Substitutions in a minibinder against ribosomal protein uL23

Our target is the large ribosomal subunit protein uL23 from Borrelia garinii subsp. bavariensis.

Target sequence: MKAYDIIVSPMLTEKTNTQRESINVYVFKVNKRANKKEVGAAIKELFNVTPVSCNLLNIKSKAKVVVSRRGYPIGKGKTSSWKKAYVYLKKEDKIDIF

Starting binder: SEEEEEERDRLEVERLKREFAEVIRELASISPDLLKQAEILYQLLPNVMKMEDPEDRREDIEFHKRRLRDLRREIRRARQ

Co-folded model of the target and the binder:
């Protein structure tokens, strides 16, 4: 899996911006099939920094109700397309695209 | 409709791809650091359309637009 397939996009919320400024943690949307080692390697390849640690969290997908021909809910939702990754860096390191 | 939103988002991503390619060409003689940033952002653009949630797509589109504006500002500054 290529680094750009593992790292989907930055997560930019008020909470994640605060966390980045205070404790130097960078939050990304990552491929749901990626593990900690793959995320860490992708960050090193893309941004030339070695993370201190990476924590991955699954995101609950939104449910989409699909109805049968008789109108019964048959319960078919989309699966989550990404995970949330917390990437912790040393104080002297940064990721500039944020 | 959802299909109309997706088509608008796709068109915006294609426009951003062209604009980032132009900016990358200009940055090649200006700043290695900014060039690297632009290249990473360019490579992330296809991921926008992999997101099923329209709010996620639009949030990422706005992120890329902001970075594009910042890069263009730096190019103008370098050429003064």
């Amino acid at each position: 899996m290529k680094a750009y397939d593992i790292i989907v996009s930055p997560m930019l919320t008020e909470k994640t911006n605060t966390q980045r400024e205070s404790i130097n943690v960078y939050v990304f949307k990552v491929n749901k099939r990626a593990n900690k080692k793959e995320v860490g390697a992708a960050i090193k390849e893309l941004f030339n920094v070695t993370p201190v640690s990476c924590n991955l969290l699954n995101i609950k997908s939104k449910a989409k109700v699909v109805v049968s021909r008789r109108g019964y809910p048959i319960g078919k939702g989309k699966t989550s397309s990404w995970k949330k990754a917390y990437v912790y860096l040393k104080k002297e390191d940064k990721i500039d695209i944020f | 409709s959802e299909e109309e939103e997706e088509e608008r988002d796709r068109l915006e991503v294609e426009r951003l791809k062209r604009e980032f390619a132009e900016v990358i060409r200009e940055l090649a003689s200006i700043s290695p650091d900014l060039l690297k940033q632009a290249e990473i952002l360019y490579q992330l653009l296809p991921n926008v359309m992999k997101m099923e949630d329209p709010e996620d797509r639009r949030e990422d589109i706005e992120f890329h637009k902001r970075r594009l504006r910042d890069l263009r500002r730096e190019i103008r500054r370098a050429r003064q």

All the structures and binding outcomes here are computed, and none has been measured.

1. We begin with two binder substitutions, N47T and D60E. N47, on helix 2, hydrogen-bonds to the target's backbone at Y4, I7 and V8 and rests against V8, while D60, on helix 3, hydrogen-bonds to target S9. The predicted verdict on the pair is destabilizing for binding. The mutant cannot be placed on the target with confidence. Altering the reach of these polar side chains may break their hydrogen bonds, but we cannot divide the blame. We keep the starting design.

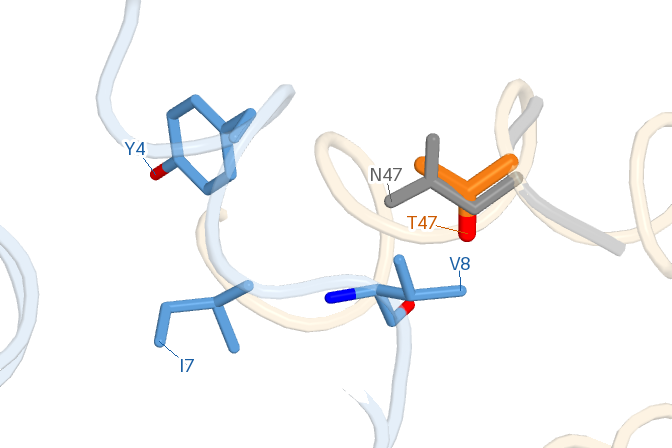
N47T laid onto the earlier design's pose, with the old side chain in gray, the new one in orange, and target Y4, I7 and V8 in blue. Each close-up shows one of several predicted models, with close polar atoms joined by dashes; some don't hold up in repeat predictions, and the text doesn't count them.

2. Next is K36F, on helix 2, where the lysine only grazes target L46 and N48. Placed in the starting design, it shifts predicted binding unfavorably. Again no reliable pose emerges, so we have no contacts to explain why an aromatic ring does worse here than a flexible, charged side chain. The lysine stays.

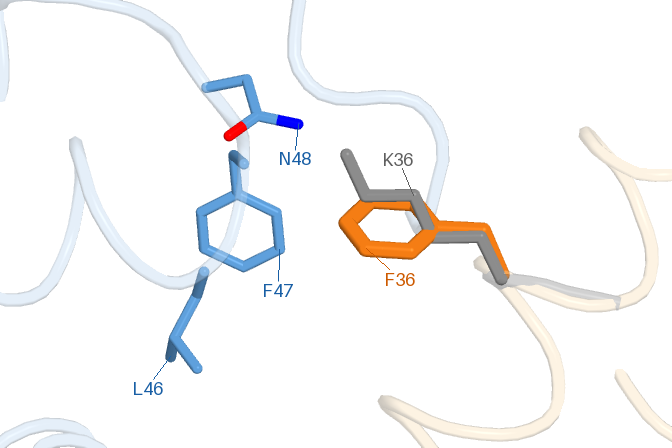
K36F laid onto the earlier design's pose, beside target L46, F47 and N48.

3. Now take E52P, in the loop between helices 2 and 3, where the glutamate lies against target K78. The model says this greatly strengthens the interface. The proline sits against target S81, and two further contacts appear: binder L44 with target I7, and binder M51 with target W82. Proline restricts the backbone, so it may hold the loop in a shape that brings these hydrophobic neighbors onto the target. This becomes the best design so far.

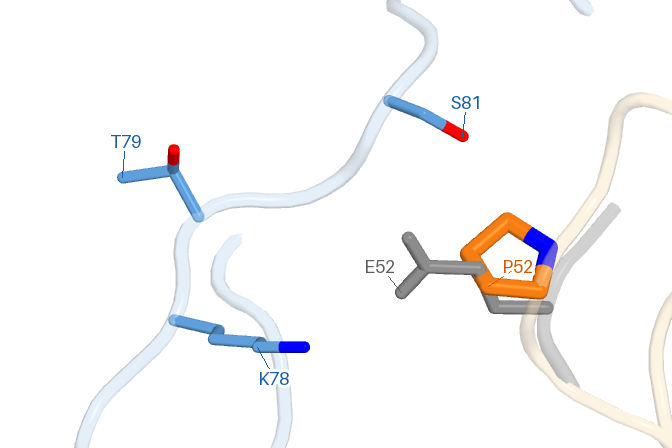
E52P, with target K78, T79 and S81.

4. On that design we try N47I, replacing the asparagine that hydrogen-bonds to the target's backbone at Y4, I7 and V8. When modeled, it appears to impair binding severely, and we discard it. There is no trustworthy pose to inspect. An asparagine amide can both donate and accept hydrogen bonds, whereas isoleucine's similarly sized side chain can do neither, which probably leaves that stretch of target backbone without a partner.

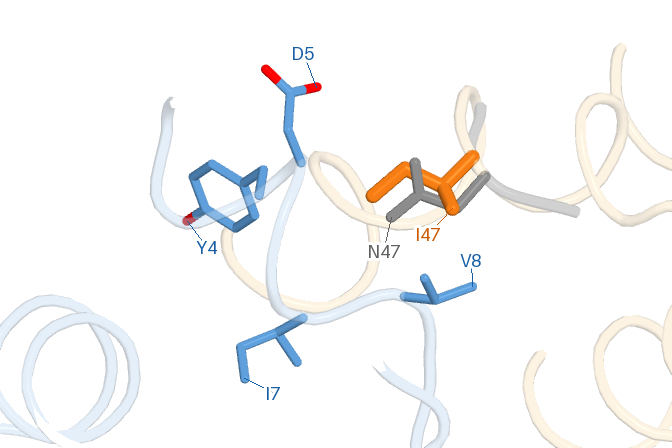
N47I laid onto the earlier design's pose, near target Y4, D5, I7 and V8.

5. This mutant combines D33N and Q43R, both on helix 2. D33 has no consistent contact with the target, and Q43 leans on target Y4. The prediction is that the pair strengthens binding. N33 now brushes target D96 and R43 keeps the contact with Y4, although binder D60 loses its hydrogen bond to target S9 and a salt bridge to target K29. Removing a negative charge near D96 may help, as may laying arginine against an aromatic ring, but neither is tested alone. We carry both forward.

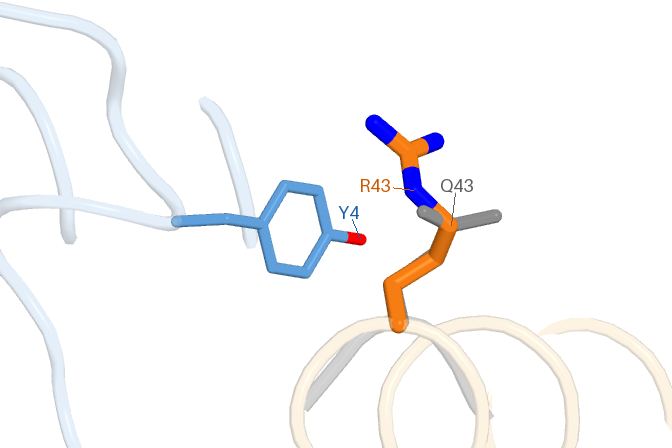
Q43R, with target Y4.

6. We turn to D60L, on helix 3. In the best design so far, this aspartate makes only glancing contact with target S9. The computed verdict is strongly destabilizing for binding. Leucine does settle against S9, but binder L44 loses target I7. With the target's S9 hydroxyl and K29 charge nearby, this site probably suits a small acidic group better than a hydrocarbon. We keep the aspartate.

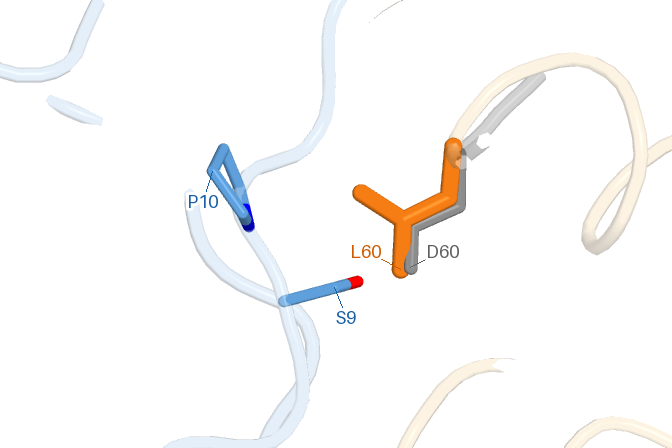
D60L, with target S9 and P10.

7. Farther along helix 3 comes L71F, at a leucine with no lasting target contact. Placed in the best design so far, it leaves predicted binding about where it was. The phenylalanine does not engage the target either, which likely explains the result. Binder R67 gains a hydrogen bond to the backbone of target I97, without evident benefit, and we retain the leucine.

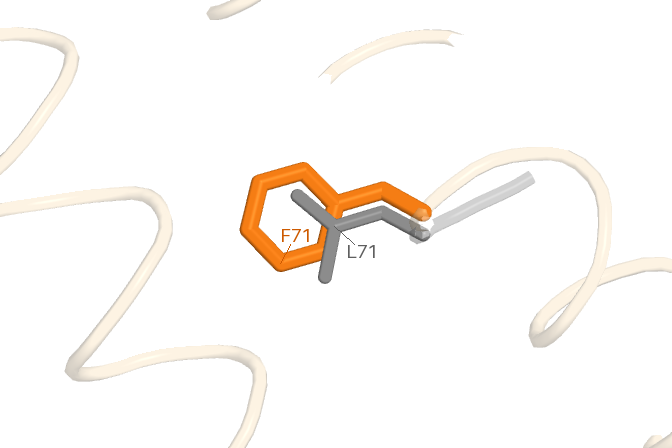
L71F, with no target residue close enough to be drawn.

8. What about R67V? This helix 3 arginine just skims target I97 and F98. The model says the substitution greatly weakens the interface. Valine makes no stable target contact, and binder I40 and L41 both lose target I97, even as binder D60 regains its bonds to target S9 and K29. The long arginine may help seat the target's C-terminal end against helix 2 in a way that a short, branched side chain cannot. R67 stays.

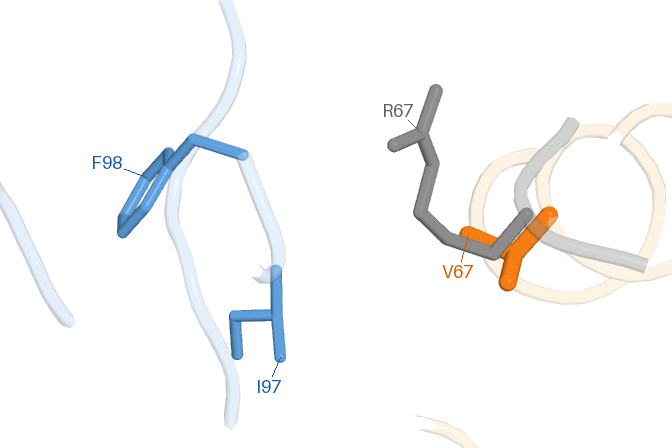
R67V, with target I97 and F98.

9. With L41G we change a helix 2 leucine that rests on target I97. As modeled, this appears to impair binding badly. Glycine loses that contact, and binder L44, P52 and D56 lose their respective contacts with target I7, S81 and K29. Binder D60 recovers its bonds to target S9 and K29, but that does not compensate. Lost hydrophobic packing and a more flexible helix are both plausible causes. We keep the leucine.

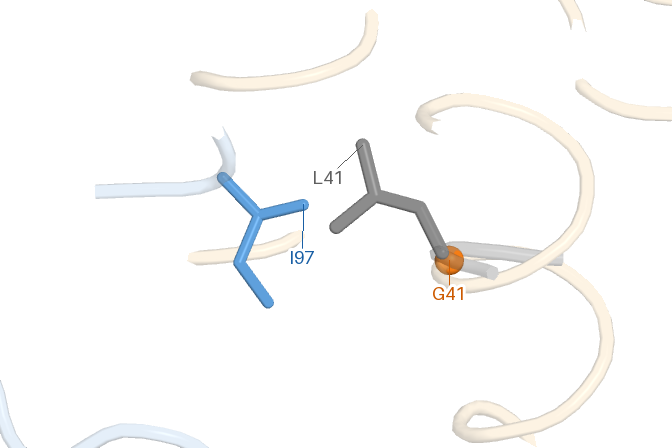
L41G, with target I97.

10. Now consider R67W, at the arginine that lightly touches target I97 and F98. The computed expectation is that it weakens binding. Yet tryptophan packs against I97 and hydrogen-bonds to its backbone, and binder Q37 gains a hydrogen bond to target D96. These contacts do not explain the loss. Perhaps arginine's charge or flexibility matters near the target's acidic C-terminal end. We leave this mutant behind.

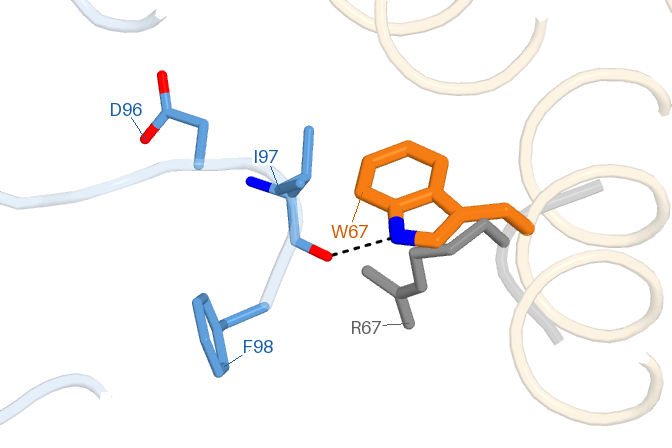
R67W, with target D96, I97 and F98.

11. Back in the loop, M51L replaces a methionine that lies against target V8 and W82. The predicted verdict is stabilizing for binding. Leucine keeps W82 but gives up V8. Binder D60 regains its hydrogen bond to target S9 and takes over the salt bridge to target K29 from binder D56. A shorter, less flexible hydrophobic side chain may let this region settle more comfortably against the tryptophan. This is now the best design so far.

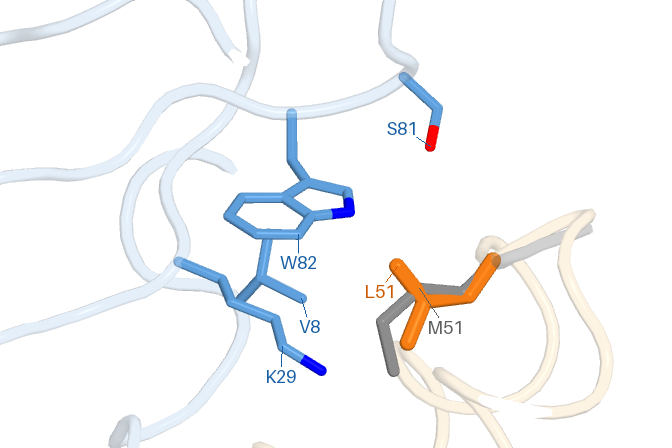
M51L, with target V8, K29, S81 and W82.

12. E7A takes us to helix 1 and a glutamate with no regular partner on the target. Introduced into the best design so far, it leaves predicted binding essentially unchanged. Alanine finds no partner either, so this side chain probably contributes little to the interface. We do not adopt it.

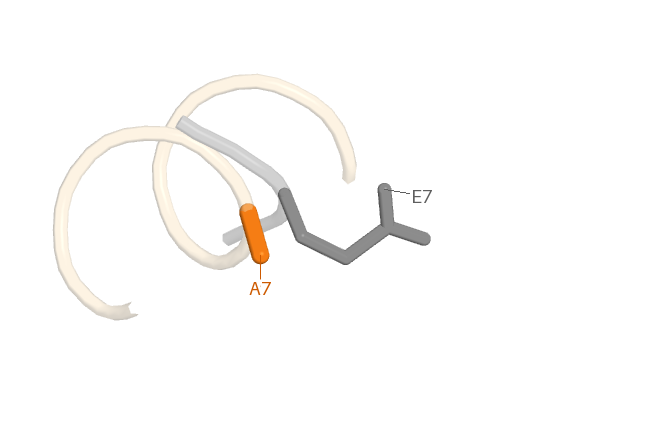
E7A, with no target residue near enough to be drawn.

13. Here we pair N33R with R67Y. Binder N33 grazes target D96, and binder R67 is in light contact with target L12, I97 and F98. The model says the pair weakens the interface. R33 forms a salt bridge with D96 and Y67 packs against I97, but binder N47 loses its hydrogen bond to the backbone of target V8. A cost for losing R67 would fit the valine and tryptophan mutants, though this pair cannot isolate it. Neither substitution is kept.

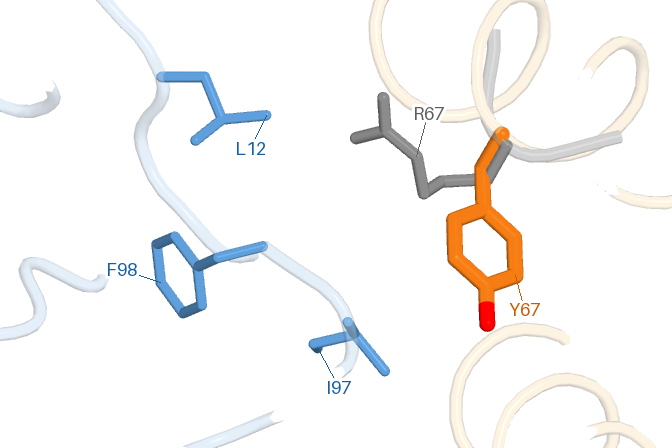
R67Y, with target L12, I97 and F98.

14. L41P returns us to the helix 2 leucine that sits on target I97. In the model, it appears to impair binding sharply. Proline still contacts I97, and binder F63 now does too, but binder Q37 loses I97 and binder L44 loses target I7. Proline lacks the backbone NH that a helix uses for hydrogen bonding. Together with the glycine mutant, this suggests that the position needs a hydrophobic residue that also favors a helix. L41 remains.

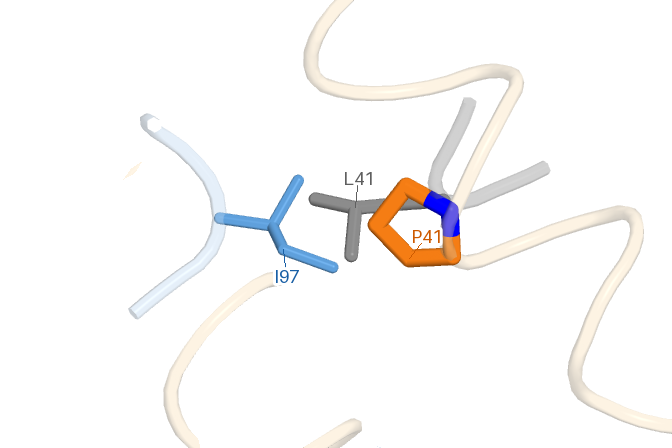
L41P, with target I97.

15. The next mutant has V48I on helix 2 and P54A on helix 3, and neither original residue is in steady contact with the target. The prediction is that binding stays about the same. The new side chains also stay clear of the target, which may be why. Binder N47 loses its hydrogen bond to the backbone of target V8, so losing that one bond need not be costly. We keep V48 and P54.

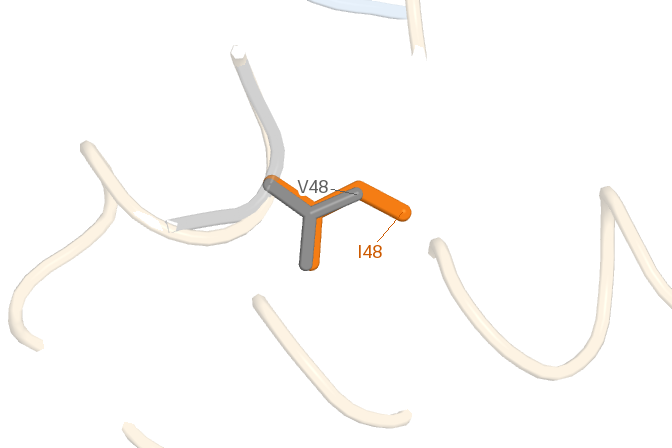
V48I, with no target residue close enough to appear.

16. L27A shortens a helix 1 leucine that has no persistent target contact. The computed verdict is roughly neutral for binding. Alanine makes no such contact either, and the binding face seems to tolerate the smaller side chain. The best design so far is unchanged.

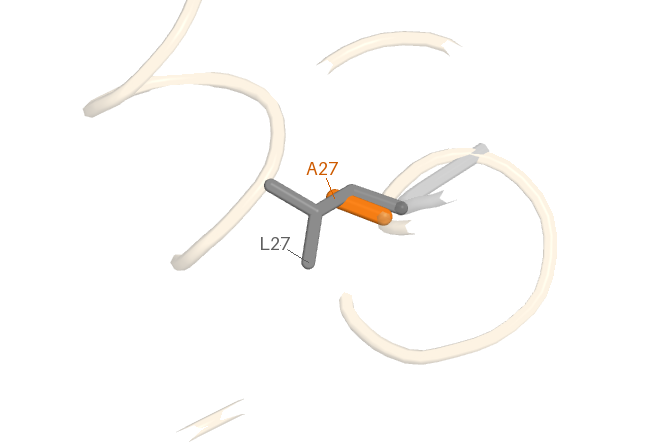
L27A, with no target residue within drawing range.

17. Now we combine L44M and D56K. L44, on helix 2, packs against target Y4 and I7, while D56, on helix 3, rests on target W82 and hydrogen-bonds to it. Placed in the best design so far, the pair shifts predicted binding very unfavorably. Methionine contacts target Y4 and I97 but not I7, lysine merely brushes target K29, and binder P52 loses target S81. Altered packing, the lost bond to W82 and a positive charge beside K29 could each contribute. We take neither substitution.

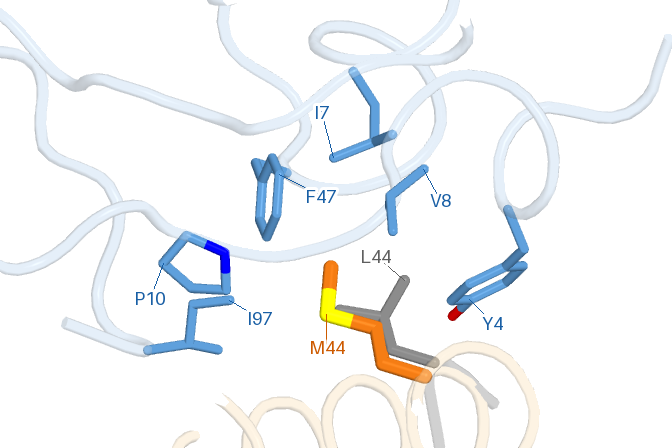
L44M, with target Y4, I7, V8, P10, F47 and I97.

18. E6I changes a helix 1 glutamate that has no sustained contact with the target. The model says it leaves the interface about as strong as before. Isoleucine does not engage the target either, so the switch from charged to hydrophobic probably falls outside the binding face. We keep the glutamate.

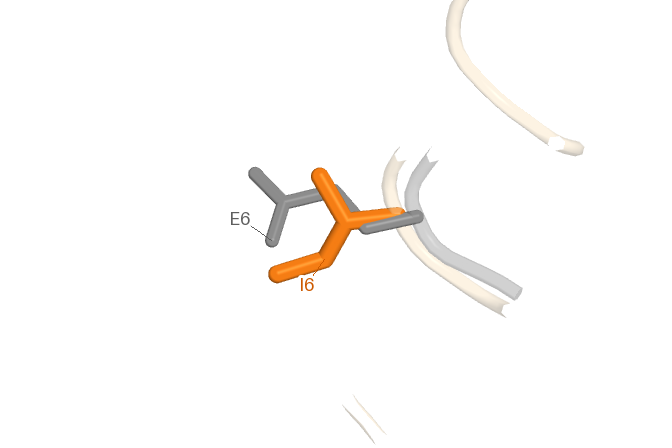
E6I, with no target residue near enough to be shown.

The best design overall is therefore mutant 11, which carries D33N, Q43R, M51L and E52P. It is predicted to bind far better than the starting design, and its interface is modeled with confidence.

Final binder: SEEEEEERDRLEVERLKREFAEVIRELASISPNLLKQAEILYRLLPNVMKLPDPEDRREDIEFHKRRLRDLRREIRRARQ

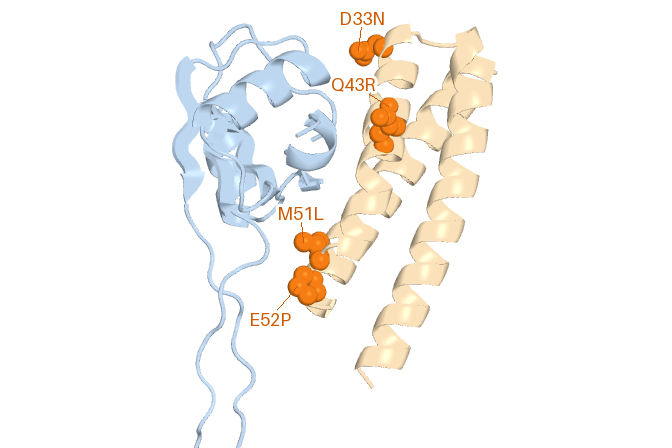
The whole final complex, with the target in pale blue, the binder in pale orange, and the side chains that differ from the start as orange spheres.

So what does this target want from a binder? On helix 2, the predictions favor asparagine at position 47, where its amide meets the target's backbone at Y4, I7 and V8. They also favor a hydrophobic stripe, with binder I40 on target F47, L41 on target I97, and L44 on target Y4 and I7. Around it, binder Q37 lies against target D96 and I97, R43 lies against target Y4, and K50 pairs with target D5. The support for R43 comes only jointly with N33.

In the binder's loop, the predictions favor leucine at 51 against target W82 and, especially, proline at 52 against target S81. On helix 3, acidic side chains face a polar patch: D56 bonds to target W82, E59 and D60 pair with target K29, and D60 also bonds to target S9. Binder F63 covers target P10 and L12, and arginine at 67 does better than every mutant that replaces it, despite its light contacts. Helix 1 adds a salt bridge from E2 to target K64. The roles of binder E2, Q37, I40, K50, E59 and F63 rest on modeled contacts alone, since no mutant changes them.

The predictions argue against glycine or proline at binder position 41, and against trading K36, N47, D60 or R67 for the hydrophobic or aromatic side chains tried here. They also disfavor L44M together with D56K, and show little to gain from the substitutions away from the interface. A new contact at the substituted residue is not enough, because several mutants gain one and still fall in predicted binding. What the predictions favor is a side chain that suits its own patch of target while preserving the hydrophobic packing of its neighbors.